Scientist: An isoleucine on one helix sits at the heart of this site. The target is a class II aldolase/adducin N-terminal domain-containing protein from Agaricomycetes, and the binder is a nanobody, numbered sequentially along its chain.

Target: MPSLPFTLTAGVRTSDKVYIAPSGVQKERIQPTHIFVLPYPQSLTPDNDRRFLRRPTATLKESACTPLFWNAFDLRSAGSCIHTHSQNAVLATLLWTGPVFKISHQMIKGVRIGGTGQALSYLDTLEVPIIENTPNEEDLKDSMAEAMIKYPAAAGVLVRCHGVYVWGNDWEKAKTQTECLDYLFEIAVKMKLAGLPVLQGENAVTA

Starting nanobody: QVQLQESGGGLVQAGGSLRLSCAASGNSEDLAWIGWYRQAPGKEREFVAAININGKTYYADSVKGRFTISRDNAKNTVYLQMNSLKPEDTAVYYCASISVNYWGQGTQVTVSS

A model of the two together, with the target as the first chain:
């Protein structure tokens, strides 16, 4: 059921390949013939031409999110990374003006430490770093990597007034984690707007 | 699975130097990114430096120019060279595999004034 009120863009990795959706094709209409296949590992830098095992056509381009998906593959050994422009994620980045979103909530148990590890405890505080947006998506690569390194327990990275990147061990786990984080962003936004404390005991020491 | 063992901590006077070592074992994917983090009493754990298998590095602003992270892939060992040490560098230093969020036991560094 596509019950989410927003669209997703994703990359999927196996041990030696990455599958990337095209840009400019409506997500719900992507066909297998539209998918880019790249060997993995490979270094994605502006100085090197990307290597492809499969390119659909010369008129399609791979998602601009590709270097950011590579961060999840390289830094977390993730099997999938999802990007979305969820309204809840965007609002969270506007209400939390600093470099990190934090919440204490019983439902954080649906989030894996680092996105791929064991589940968080209900006594933990969930932290999601917020990086600043750039005009070109590919320019987020280094700031996202730095945030993932600074916050090794983070399962996603928020982008100011833009959206969120979320990863997991495979496509289904990444999607479930995206839904869990979206729920948490939504409840956090609603609590903050209602004047309710988002952290247990105001920056609780039990975290 | 991943194993990480820190060594090299100790007591040093301000302005001095110390080198931490992190002996690592595990598959290459799990050891691709190794970082150092530190936690001072009463403070949250903070990032210090990280290095990947190809030698790319990141540093916290507070340590840039004073600390150098390096790795010897033949020995599976990551080093943190700490120069111009300050009392505020006093902390337990942890080595971690960023890829799998696995942490060593930590080594105490104490910088006396």
């Amino acid at each position: 059921m596509p019950s989410l009120p927003f669209t997703l863009t994703a990359g999927v990795r196996t041990s030696d390949k990455v599958y990337i959706a095209p840009s400019g094709v409506q997500k719900e209409r992507i066909q297998p013939t539209h998918i880019f296949v790249l060997p993995y590992p490979q270094s994605l830098t502006p100085d090197n031409d990307r290597r492809f095992l499969r390119r659909p056509t010369a008129t399609l381009k791979e998602s601009a999110c590709t270097p950011l998906f590579w961060n999840a593959f390289d830094l977390r050994s993730a099997g999938s990374c999802i990007h979305t422009h969820s309204q809840n994620a965007v609002l969270a980045t506007l209400l939390w003006t600093g470099p990190v979103f934090k919440i204490s909530h019983q439902m954080i148990k649906g989030v894996r430490i680092g996105g791929t590890g064991q589940a968080l405890s209900y006594l933990d505080t969930l932290e999601v770093p917020i990086i600043e947006n750039t005009p070109n998506e590919e320019d987020l690569k280094d700031s996202m990597a730095e945030a993932m390194i600074k916050y090794p327990a983070a399962a996603g990275v928020l982008v100011r007034c833009h959206g969120v990147y979320v990863w997991g061990n495979d496509w289904e786990k990444a999607k479930t984690q995206t839904e869990c984080l979206d729920y948490l962003f939504e409840i956090a936004v609603k609590m903050k707007l209602a004047g309710l404390p988002v952290l247990q005991g105001e920056n609780a020491v039990t975290a | 699975q991943v194993q990480l063992q820190e060594s090299g901590g100790g007591l040093v006077q301000a302005g001095g130097s110390l080198r931490l070592s992190c002996a690592a074992s595990g598959n290459s994917e799990d050891l691709a990114w190794i970082g150092w983090y530190r936690q001072a009493p009463g403070k949250e754990r903070e990032f210090v430096a990280a290095i990947n298998i190809n030698g790319k590095t990141y540093y916290a602003d507070s340590v840039k120019g004073r600390f150098t992270i390096s790795r010897d892939n033949a020995k599976n060992t990551v080093y943190l060279q700490m120069n111009s040490l300050k009392p505020e560098d006093t902390a337990v230093y942890y080595c971690a595999s960023i890829s799998v969020n696995y942490w060593g036991q930590g080594t105490q560094v104490t910088v006396s004034s």

Colleague: That is the target's Ile149, surrounded at the start by the binder's Trp33, Phe47, Ala50, Tyr58 and Ile98. Every structure and effect we discuss is computed rather than measured.

Scientist: What does Trp33Phe do in CDR1?

Colleague: It is predicted to be severely damaging. Trp33 rests against the target's Leu75 and Ile149, whereas the variant finds no reliable binding position. The smaller ring probably cannot span both hydrophobic side chains.

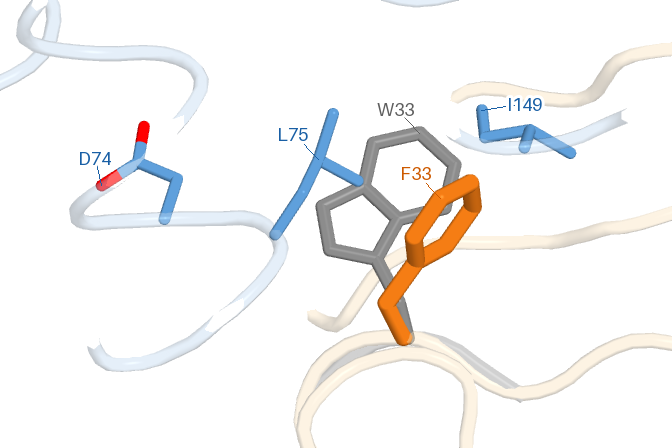
Trp33Phe laid onto the earlier pose, with the old side chain gray, the new one orange, and target Asp74, Leu75 and Ile149 blue. Throughout, dashed lines are the polar contacts of just the one model drawn; only those that persist from model to model count as bonds in the text.

Scientist: And Glu29Ser+Leu31Phe+Val100Ile?

Colleague: That is predicted to be tolerated, with no real gain, so the baseline stays. Glu29 only grazes the target's Arg13 and Ser77, and none of the new side chains makes a lasting contact.

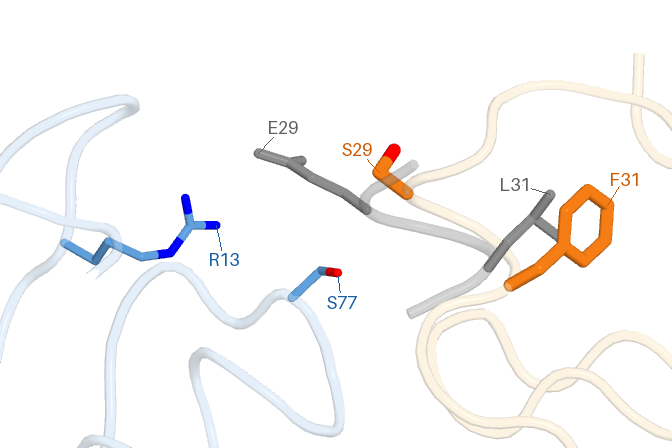
Glu29Ser and Leu31Phe, with target Arg13 and Ser77.

Scientist: How about Ala32Ile+Ile53Trp+Ser99Asn?

Colleague: This variant is predicted to bind much more tightly and becomes the baseline. In CDR3, Asn99 keeps serine's backbone hydrogen bond to the target's Leu75 and adds bonds to Ser77 and the Asp74 backbone, as suits an amide. The binder's Tyr58 gains a bond to target Asp142. Ile32 brushes the surface and Trp53 has no stable contact, but the three changes share the credit.

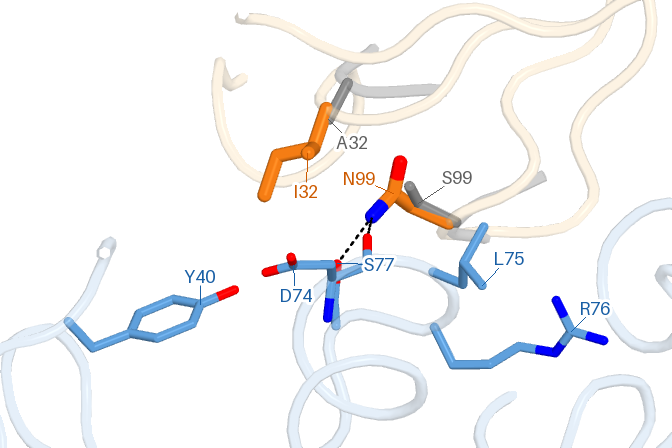
Ser99Asn and Ala32Ile, with target Tyr40, Asp74, Leu75 and Ser77.

Scientist: What about Glu29Gln+Tyr58His+Asn99Lys?

Colleague: It is expected to hurt, so we keep the baseline. Neutral Gln29 loses the salt bridge that Glu29 now makes with the target's Arg13. His58 touches only target Glu146, where tyrosine also reaches Asp142, Ala145 and Ile149. Lys99 finds a hydrogen bond to target Tyr40, but the binder shifts, and the new contacts apparently fail to compensate.

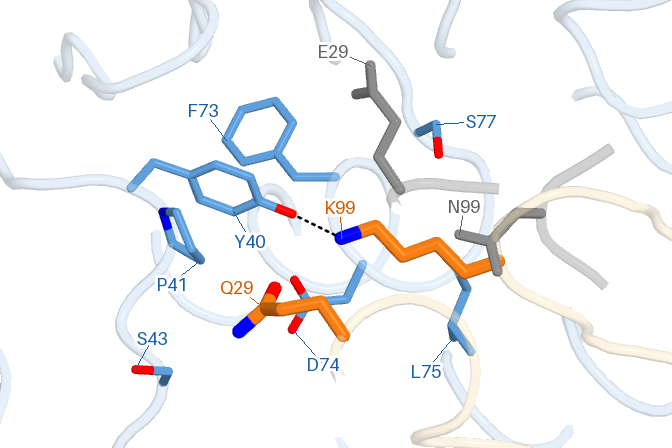
Asn99Lys and Glu29Gln, with target Tyr40, Pro41, Asp74 and Ser77.

Scientist: And Asn54His+Asn99Gln?

Colleague: The pair is predicted to diminish binding sharply. In CDR2, His54 loses asparagine's hydrogen bond to the target's Ser43. Gln99 still bonds to the backbone of target Asp74, but no longer to Leu75 or Ser77, perhaps because the amide sits one carbon farther out. Glu29's salt bridge goes too.

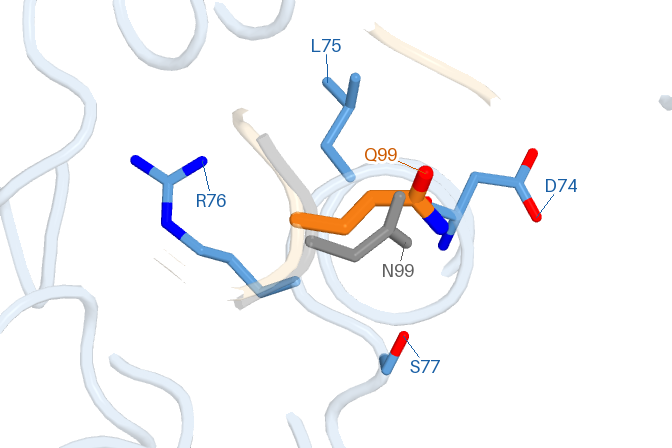
Asn99Gln, with target Asp74, Leu75, Arg76 and Ser77.

Scientist: What does Leu31Phe do alone?

Colleague: It is predicted to be advantageous, and we carry it forward. The contacts don't readily explain this, since neither side chain stays in touch with the target. Ile32 settles against target Asp74 and Asn99 against Leu75, while Glu29's salt bridge and Asn99's bond to Asp74 disappear. The ring may act indirectly by reshaping CDR1.

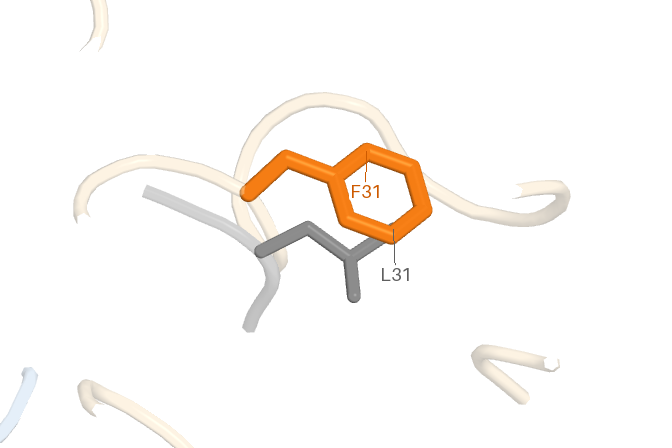
Leu31Phe, with no target residue close enough to draw.

Scientist: What happens with Ala50Val+Tyr58Val?

Colleague: That is expected to hurt badly, and no dependable pose emerges. Both original residues lie against the target's Ile149. Valine may crowd position 50, while at 58 it lacks both the ring that covers the helix and the hydroxyl that bonds to Asp142.

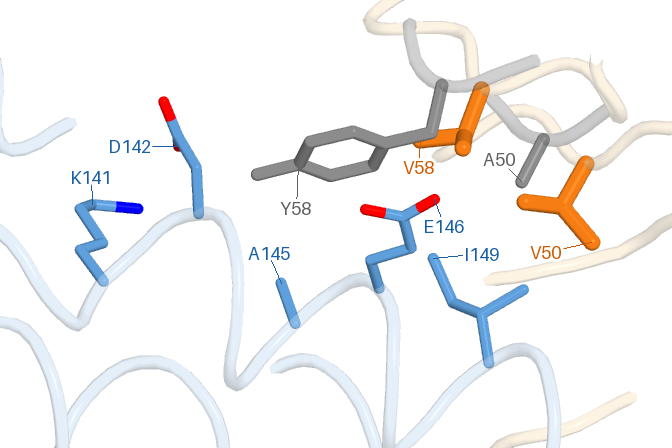
Tyr58Val and Ala50Val, with target Asp142, Ala145, Glu146 and Ile149.

Scientist: And Ile32Ala+Trp53Ile+Asn99Ser?

Colleague: Restoring those starting residues is predicted to diminish binding greatly. Ala32 loses contact with the target's Asp74, and Ser99 only skims Leu75 and Arg76, without the bond to Ser77. The binder's Asn54 also lets go of target Ser43. The trio seems to matter with Phe31 present too.

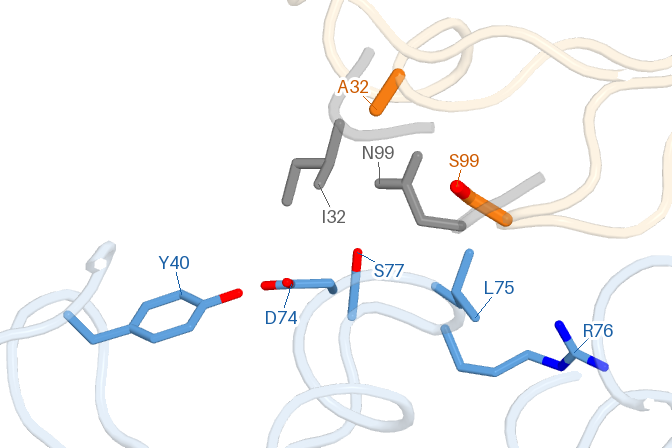
Asn99Ser and Ile32Ala, with target Asp74, Leu75, Arg76 and Ser77.

Scientist: How does Ile32Arg+Trp53Gln+Asn99Tyr fare?

Colleague: It is predicted to bind far more weakly, with no trustworthy pose. Arginine might seem a natural partner for the target's Asp74, which Ile32 touches, but any of these changes could be responsible.

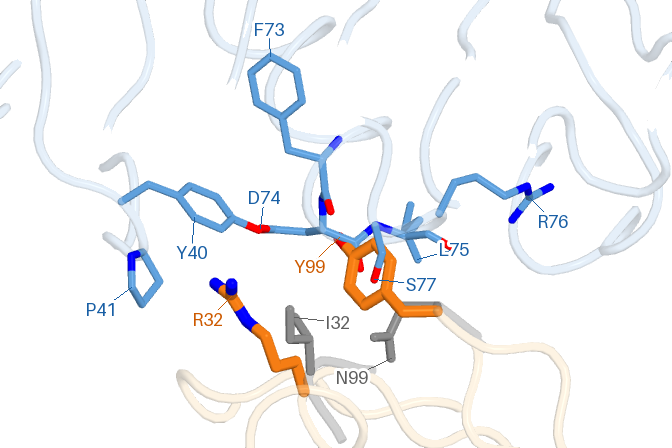
Asn99Tyr and Ile32Arg laid onto the earlier pose, with target Tyr40, Asp74, Leu75 and Ser77.

Scientist: What about Ile98Val?

Colleague: The change is predicted to be highly damaging. Ile98 leans on the target's Ile149, while Val98 meets Arg76 in a different pose. Only one methyl group is removed, which suggests that a close hydrophobic fit here helps position the binder.

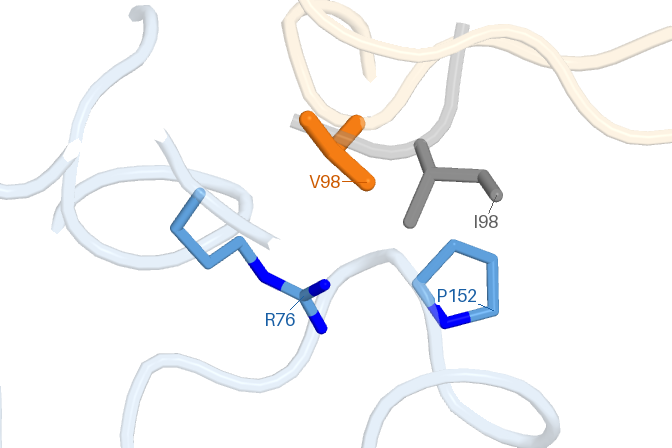
Ile98Val, with the old binder laid onto the new pose, beside target Arg76 and Pro152.

Scientist: And Asn54Asp+Ile98Leu+Asn99His?

Colleague: Together they are expected to hurt considerably. Leu98 reaches the target's Leu75 and Ile149, and His99 bonds to the target backbone at Phe73, Asp74 and Ser77. Yet the binder shifts, Asp54 hardly reaches target Ser43, and Tyr58 stops pressing on target Asp142. Local gains may come at the expense of the overall fit.

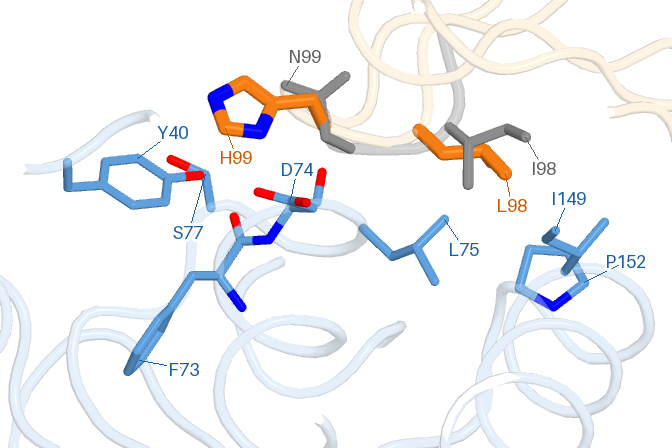
Asn99His and Ile98Leu, with target Phe73, Asp74, Leu75, Ser77 and Ile149.

Scientist: What does Tyr58Phe+Asn99Asp do?

Colleague: Much weaker binding is predicted. Phe58 keeps the ring's packing but has no hydroxyl to bond with the target's Asp142. Asp99 holds target Ser77 through its own backbone and brings negative charge near Asp74. Either change could contribute.

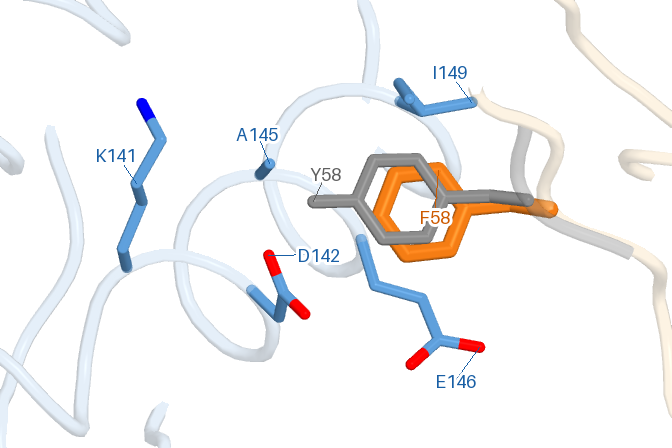
Tyr58Phe, with target Asp142, Ala145, Glu146 and Ile149.

Scientist: And Asn99Tyr alone?

Colleague: It is predicted to be very damaging by itself, leaving no convincing pose. Asparagine nestles against the target's Leu75 and Arg76 and bonds to Ser77, and a large ring probably cannot fit the same way. This change could suffice to explain the earlier variant containing it.

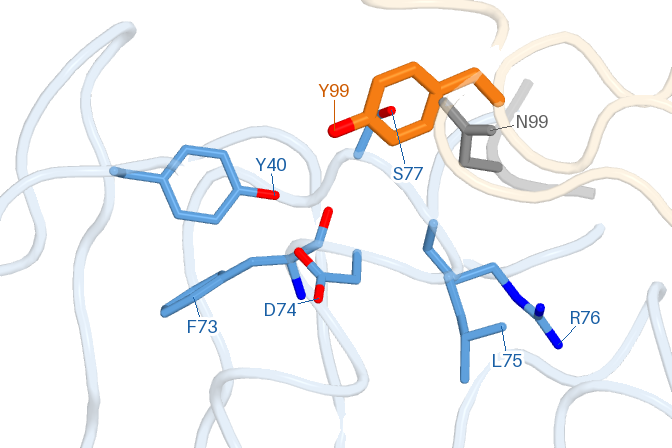
Asn99Tyr laid onto the earlier pose, with target Asp74, Leu75, Arg76 and Ser77.

Scientist: How about Asn54Asp+Val100Ile?

Colleague: This pair is predicted to boost binding and joins the baseline. Asp54 keeps the hydrogen bond to the target's Ser43 and now packs against it as well; a carboxylate is a good acceptor for serine. Ile100, like valine, only brushes target Ser77. The visible difference is at 54, though neither change is isolated.

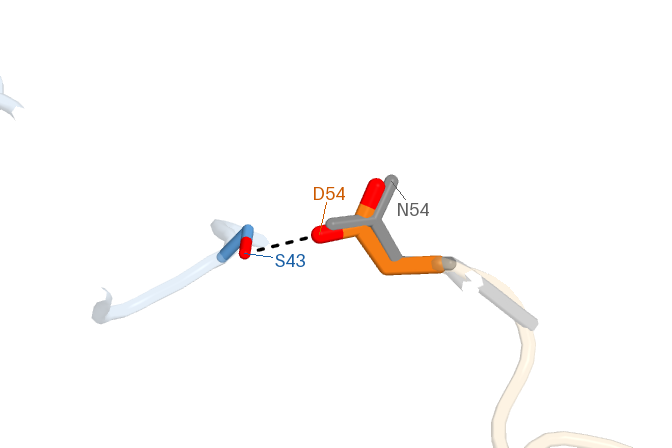
Asn54Asp, with target Ser43.

Scientist: What happens with Ile32Pro?

Colleague: Proline is expected to hurt a great deal. It scarcely touches the target's Asp74, and the binder shifts: Trp33 leaves that aspartate, Trp53 leaves target Gln42, and Asp54 loses its bond to Ser43. Proline's constrained backbone may distort CDR1, and added framework contacts don't make up the loss.

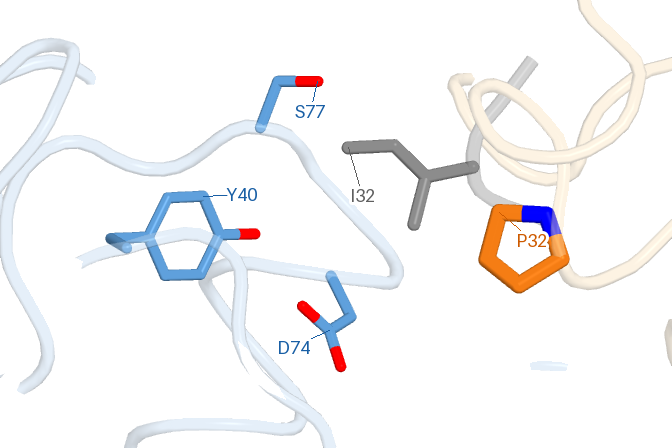
Ile32Pro, with target Tyr40, Asp74 and Ser77.

Scientist: And Trp53Arg+Asp54Asn+Ile100Glu?

Colleague: That variant is predicted to bind much more weakly. Trp53 lies on the target's Gln42 and Ser43, whereas Arg53 just grazes Pro41, and Asn54 makes no bond to Ser43. Glu100 gains one to target Ser77, but Tyr58 loses target Asp142. The weakened CDR2 contacts plausibly outweigh that gain.

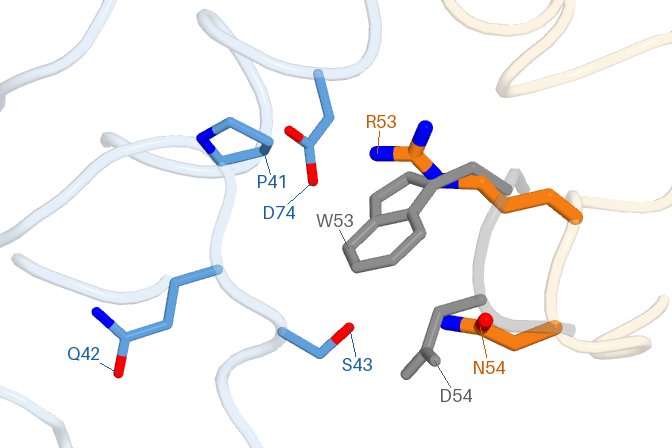
Trp53Arg and Asp54Asn, with target Pro41, Gln42, Ser43 and Asp74.

Scientist: Which design comes out best overall?

Colleague: The one carrying Leu31Phe+Ala32Ile+Ile53Trp+Asn54Asp+Ser99Asn+Val100Ile. It is predicted to bind far more tightly than the start, with a confidently modelled interface.

Final nanobody: QVQLQESGGGLVQAGGSLRLSCAASGNSEDFIWIGWYRQAPGKEREFVAAINWDGKTYYADSVKGRFTISRDNAKNTVYLQMNSLKPEDTAVYYCASININYWGQGTQVTVSS

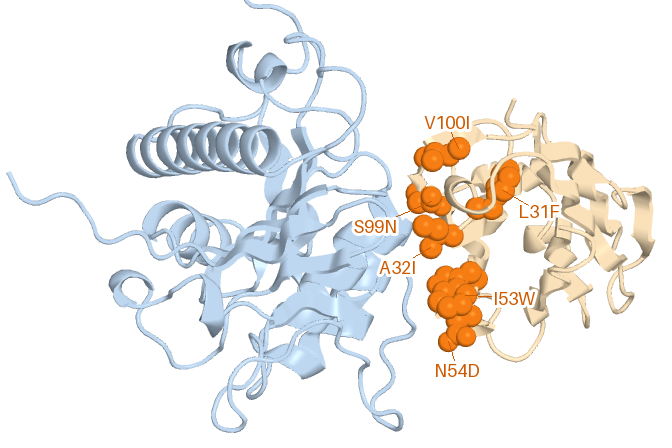
The final complex, with the target pale blue, the binder pale orange, and side chains that differ from the start as orange spheres.

Scientist: So what does this target want from a binder?

Colleague: The predictions favor a close hydrophobic fit around the target's Ile149, with the binder's large Trp33, full-length Ile98, small Ala50 and framework Phe47. Along that helix, they favor Tyr58, whose ring packs while its hydroxyl bonds to target Asp142, beside a salt bridge from Lys56.

At the target's Asp74 to Ser77 stretch, they favor Ile32 and the compact amide of Asn99. At its Gln42 and Ser43, they favor the broad ring of Trp53 and an acceptor such as Asp54, though the support there comes from combined changes. Phe31 is expected to help indirectly.

They disfavor shrinking positions 33 or 98, proline at 32 and tyrosine at 99. Every variant that replaces Asn99 or Tyr58 is predicted to fare worse, and extra hydrogen bonds offer little when the binder shifts away from its other contacts.